Student: Which surface of the target does this minibinder cover?

Tutor: A mostly helical face of a flowering-plant annexin, with hydrophobic side chains bordered by charged ones, mainly lysines and arginines. The structures and binding changes we discuss are all computed, not observed.

Student: Here is the annexin: MDEKVHIIFLLLPLVSSYRYEGDEVNLTLAKTEAKLLHEKISKKAYSDDELIRILATRSKPQINATLNHYKDEFGKDINKDLKADPKDEFLALLRSTVKCLVRSERYFEKAARLAINKRGTDEGALTRVVATRAEIDLKIIADEYQRRSSVPLDKAVAKDTTGDYEKMLLAILGHDDV

And the starting binder, two helices with an acidic N-terminal tail: DDDDDDDFVEDLRAAIRLTTRAAKESYDEYKSSGDGKISLLSLRIFFILLYFLSFLEDILEAQ

Computed backbone of the complex, before any changes:
């Protein structure tokens, strides 16, 4: 029961729109929470409710500020401290979630690029990235795709898809800006 | 970058194993429950975890 709740809370930010809180960053909170995270991790309290709440509910700019201060004050990236038990599956989830939350465009761009590059296009994976990330960070994902592929994401989608499916994807990629 | 990618792949596989186990437990609870409200909650949790698995598997496959 408790483990299922923690798994859900850690994975929820990957598929939710909590980023609507804007770009605001509270630096005092970032410092306080960085110290709290370090204390909990040092005590091996990896499933502590407050640790999980911080990682799962803060905006991307806020969590980035917290993790930047963590590295500045304690000398190591938080993920290196989380490697204390490399075989613990909950720690593996925690490390994976932190990486996806901090650098979501890196990992979702790779997923989109693989989906497009597969023979016949992996439409399931492509739809999941485009539709789920549309209200979160799809623009950043598209910029990263263009940076790595030298081709705009919408052009790659248009080349590899057809019909109403293509029109839907292109609308999500471009028409939300209008 | 390459060392981070290898660790990340292993972490994703472990996260997928954990999430899959949680989904199976929720499905087993759904099947075994005699209370309709508890069964519905367990079934909803099962589908939520399957949904999360799809995203984890997409990311893993891209590595």

Is the binder's D3P/I59L variant a weaker or stronger partner for the target?

Tutor: Stronger, the prediction says, so it becomes the current lead. Position 3, in the tail, makes no lasting contact either way. On helix 2, L59 keeps isoleucine's contact with the target's F108 and adds Y107. Leucine's shape may suit that aromatic pair, though neither swap is tested alone.

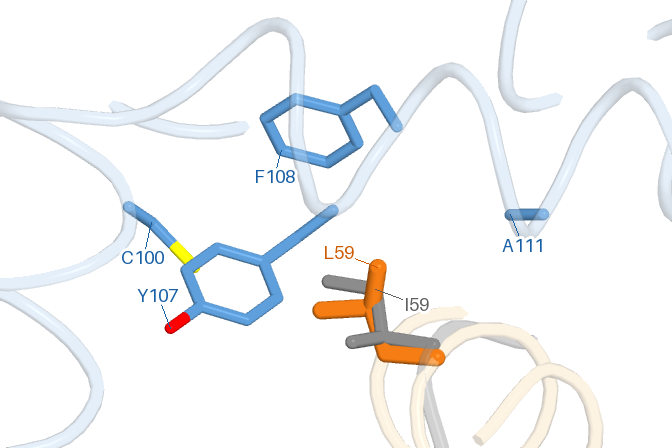
I59L beside the target's Y107 and F108, with the old side chain gray, the new one orange and target residues blue. Only one of the repeated predictions is pictured each time, with dashes for its possible hydrogen bonds; the text goes by what most predictions agree on, which may be fewer bonds.

Student: I'd welcome your opinion on whether S26A/E61P pushes predicted affinity up or down.

Tutor: Up, and both swaps join the current lead. On helix 1, A26 sits against the target's K4, which serine only grazed. Near the C-terminus, P61 gives up a salt bridge to the target's K118 but removes a possible repulsion with its D122. The tail also rearranges, setting P3 against the target's R106 and Y107. Any of these could contribute.

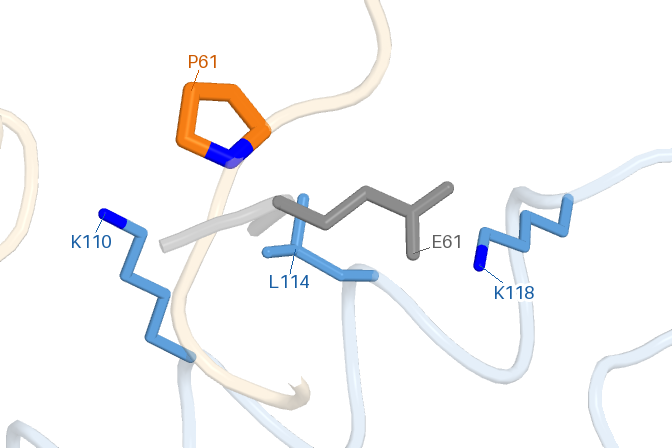
E61P near the target's K110, L114 and K118.

Student: Does D7E/I45Q cost us anything in binding?

Tutor: Yes, predicted binding is lost. E7, on helix 1, keeps the salt bridge to the target's K83. On helix 2, I45 lay against the target's K4, whereas Q45 moves to I8, perhaps a poor neighbour for a polar amide. The tail also loses its D1 and P3 contacts with the target's R106 and Y107.

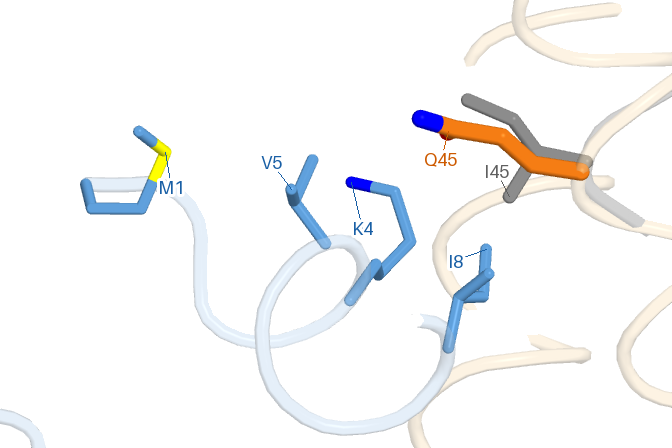
I45Q with the target's K4 and I8.

Student: What does A15S/Q63V do to affinity?

Tutor: Nothing meaningful; predicted affinity holds steady, and the current lead stays. S15, on helix 1, retains alanine's contact with the target's L93 and adds hydrogen bonds to S96 and the backbone of A92 and L93. These may only repay the cost of taking a hydroxyl out of water. Position 63 has no persistent contact before or after.

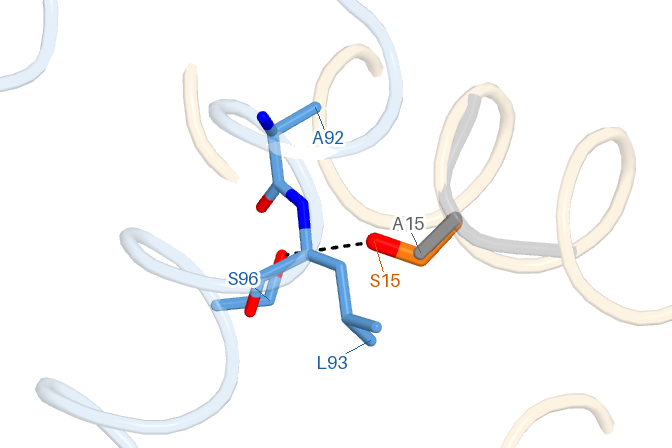
A15S beside the target's A92, L93 and S96.

Student: Is A15S/S54T a weaker or stronger partner?

Tutor: Apparently neither, by the prediction. S15 makes the same hydrogen bonds, while T54 on helix 2 loosens serine's contact with the target's R128. Two level results suggest position 15 accepts either small residue.

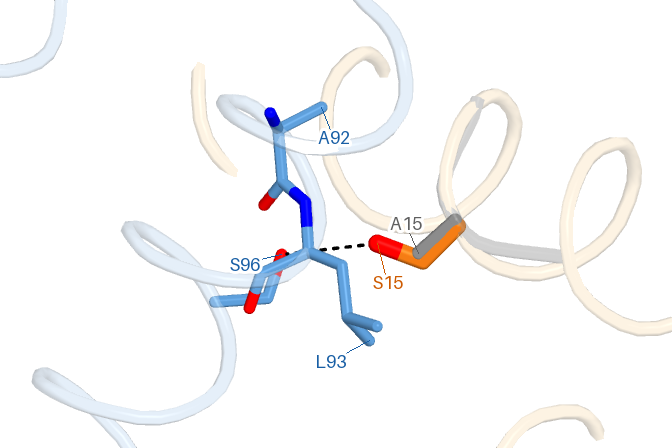
A15S and the target's A92, L93 and S96 in this variant.

Student: Would you say A26D/L49G pushes affinity up or down?

Tutor: Down, and the predicted fall is large. D26 adds a salt bridge to the target's K4, but G49 removes the helix 2 leucine that rested on K4 and I8. Glycine probably leaves a gap and may weaken the helix, beyond what a new charge pair can repay.

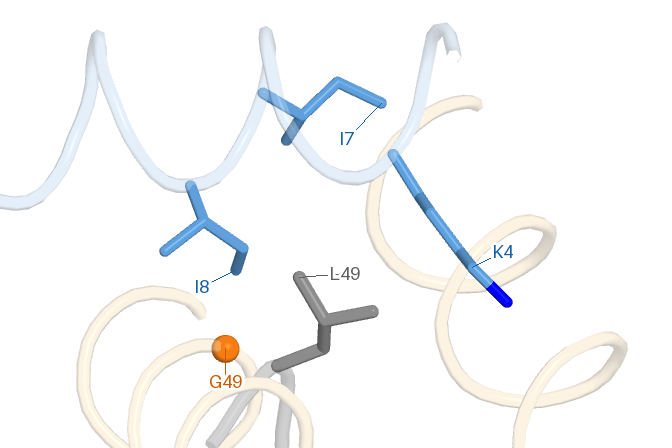
L49G next to the target's K4, I7 and I8.

Student: Does D7N/L49D cost us any binding?

Tutor: Yes, a great deal is predicted to go. N7 loses the bridge to the target's K83, D49 hardly reaches its I8, and the binder shifts. A carboxylate is a poor substitute for leucine against a hydrocarbon side chain. Both replacements of L49 point to a need for hydrophobic bulk, though each comes with another swap.

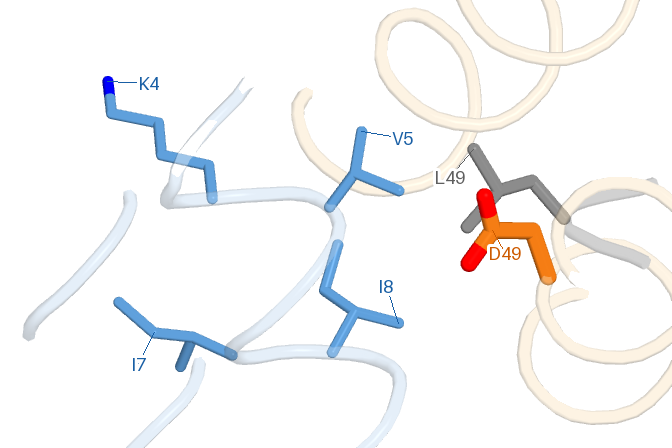
L49D near the target's K4, I7 and I8.

Student: What does D2N/D11Q do to affinity?

Tutor: Lowers it sharply, in the model. D2 made only glancing contacts, and N2 holds none. D11, on helix 1, lay against the target's A92 and formed a salt bridge with R95; neutral Q11 hydrogen-bonds to S96 instead, and the binder shifts. That bridge plausibly helps hold the helix in place.

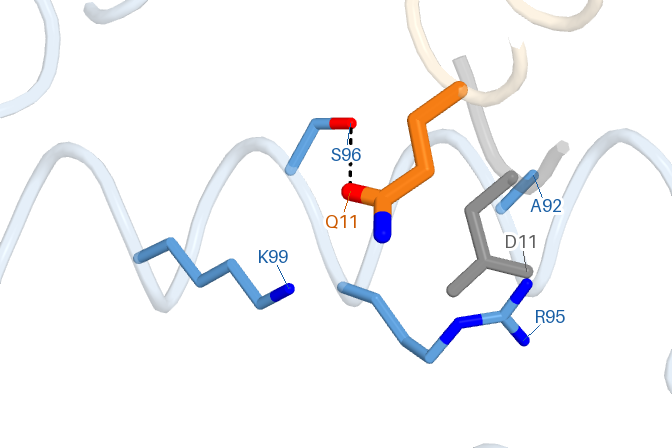
D11Q among the target's A92, R95 and S96.

Student: Is F55Y/L60Y a weaker or stronger partner?

Tutor: It is predicted to be about the same, so neither swap is kept. On helix 2, Y55 keeps the target's R128 but trades V15 and T132 for F108. Just past the helix, L60 skimmed the target's L114, while Y60 lies against Y107 and K110. The binder shifts, and gains may offset losses.

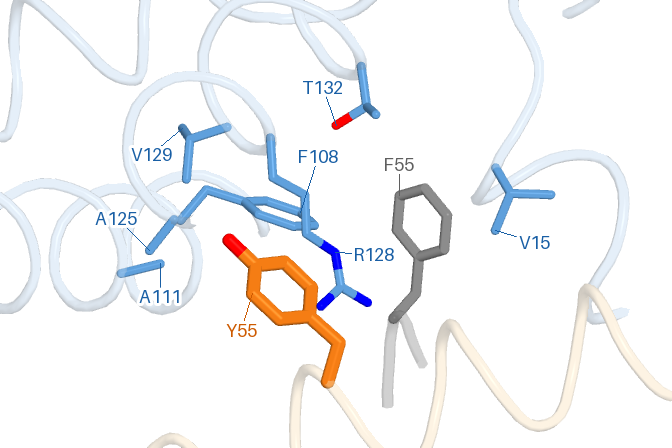
F55Y with the target's V15, F108, R128 and T132.

Student: Your opinion on A26G/F52I: affinity up or down?

Tutor: Down, according to the prediction. The F52 ring on helix 2 spans the target's I8, L11, L12 and V15; isoleucine reaches only I8 and L11. G26 also largely lets go of the target's K4. Both swaps shrink the hydrophobic contact, a likely explanation.

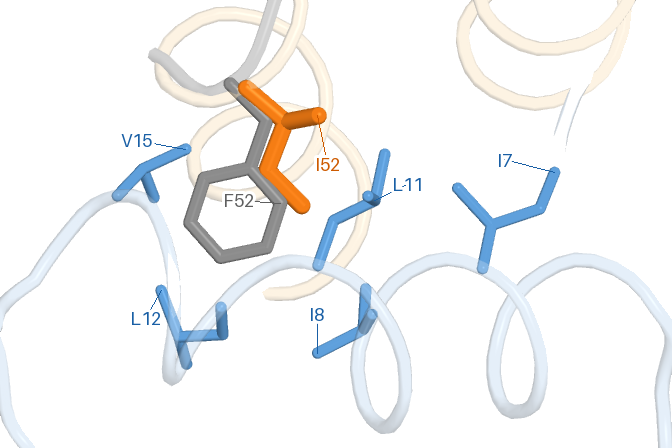
F52I facing the target's I8, L11, L12 and V15.

Student: Does F8W/E29I cost us anything?

Tutor: Yes, the predicted loss is heavy. On helix 1, W8 keeps phenylalanine's contacts with the target's S96, C100 and Y107 and adds K99, but I29 abandons the salt bridge to K4. The binder's D4 also loses bridges to the target's R113 and R148. The missing charge pairs may be responsible, or the larger ring may disturb the tail.

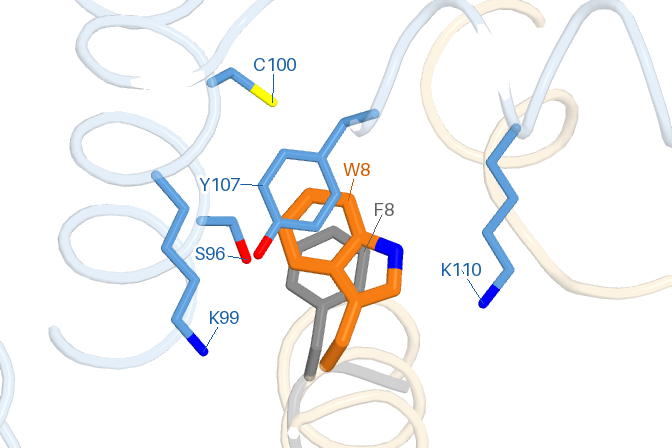
F8W beside the target's S96, K99, C100 and Y107.

Student: What does R21Y/L59F do to affinity?

Tutor: Lowers it, as modelled. R21, on helix 1, paired with the target's E89, and tyrosine finds no stable partner. F59 leaves the target's Y107, K110 and A111 for C100, S104 and F108 as the binder shifts. The ring may not fit leucine's place, and the lost bridge could matter as much.

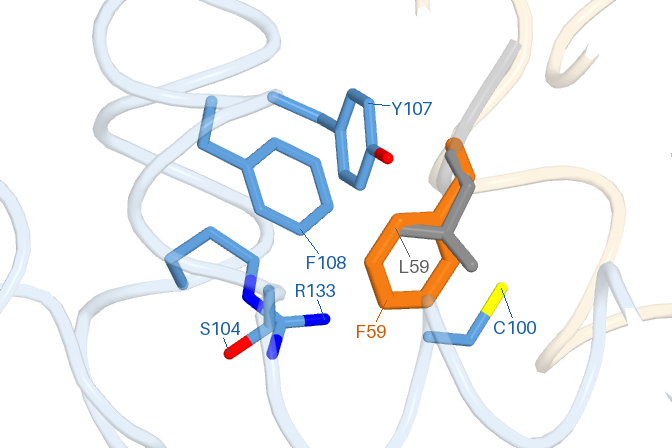
L59F near the target's C100, S104, Y107 and F108, with the old binder laid onto the new pose.

Student: Is D11Y/E29F a weaker or stronger partner?

Tutor: Much weaker, the model suggests. The swaps remove the acids that bridged to the target's R95 and K4, and uncharged rings cannot replace those pairings. No reliable binding arrangement emerges, so I can't describe new contacts.

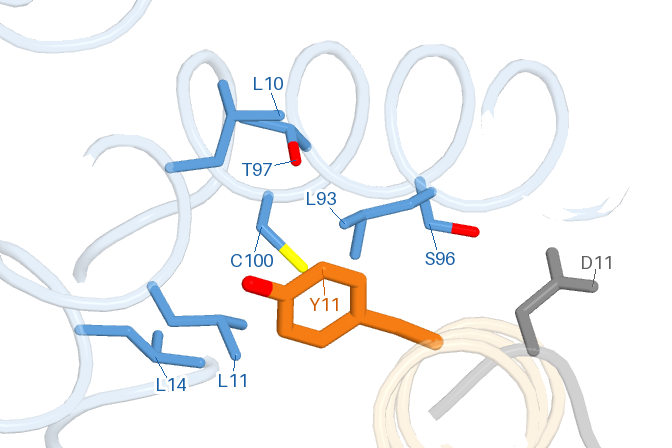
D11Y with the target's L93, S96 and C100.

Student: Do you think E29Q/P61H pushes affinity up or down?

Tutor: Down, it is predicted. Q29 reduces the salt bridge with the target's K4 to a hydrogen bond, and H61, like proline, only brushes the target's L114. Every variant that removes the charge at 29 fares worse, which suggests it matters, though it never changes alone.

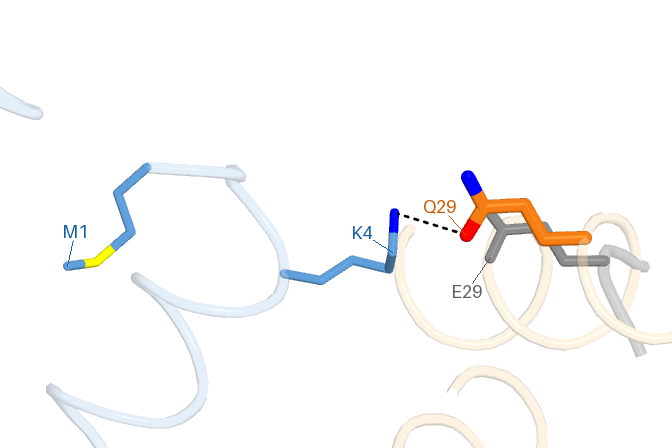
E29Q beside the target's M1 and K4.

Student: Does D7V/P61M cost us binding?

Tutor: Yes, some predicted binding is lost. V7 cannot form the bridge to the target's K83, and M61 just grazes its L114. The lost charge is a candidate, but the D7E variant kept it and also declined, so charge cannot be the whole story.

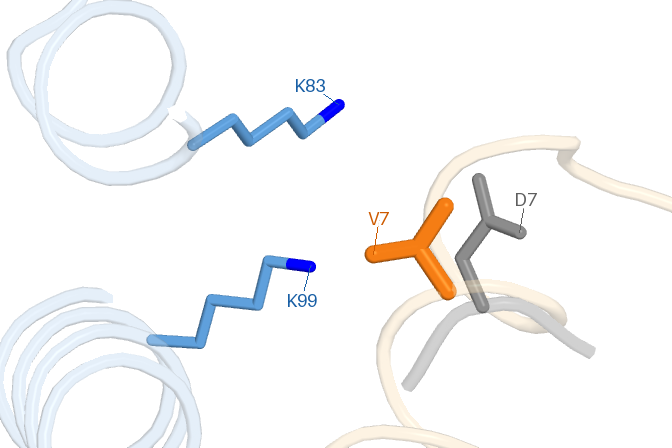
D7V near the target's K83 and K99.

Student: Which design comes out best overall?

Tutor: The one carrying D3P/S26A/I59L/E61P, predicted to bind far better than the start: DDPDDDDFVEDLRAAIRLTTRAAKEAYDEYKSSGDGKISLLSLRIFFILLYFLSFLEDLLPAQ

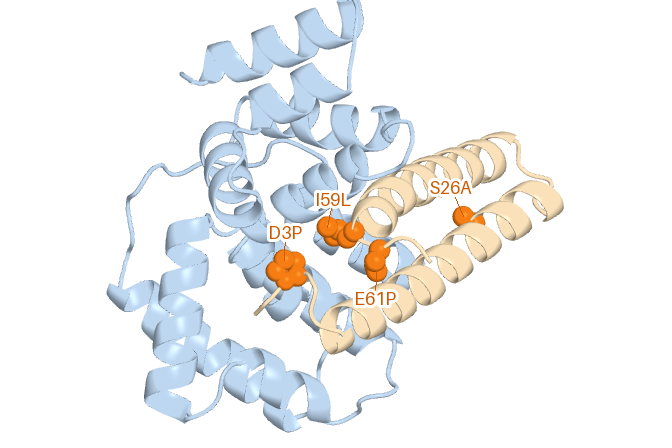
The final complex, with the target pale blue, the binder pale orange and side chains that differ from the start as orange spheres.

Student: So what does this target want from a binder?

Tutor: The predictions favor a hydrophobic centre with matched charges around it. The binder's L49 and F52 cover the target's I8 to V15 stretch, apparently needing their bulk. Leucine suits position 59, by the target's Y107, and A26 and I45 flank its K4. The binder's F8 and F55 supply further aromatic contact, and L18, never varied, meets the target's I7, F90 and L93.

At the rim, the predictions favor binder acids at 11 and 29, facing the target's R95 and K4, and more tentatively D7 facing K83 and R21 facing E89. Prolines at 3 and 61 belong to the best design, though their separate contributions are unknown. Position 15 takes alanine or serine.

Avoid glycine or charge at 49, shrinking 52, and neutralizing the rim acids. Because the swaps come in pairs, trust most the patterns that recur, at 11, 29 and 49.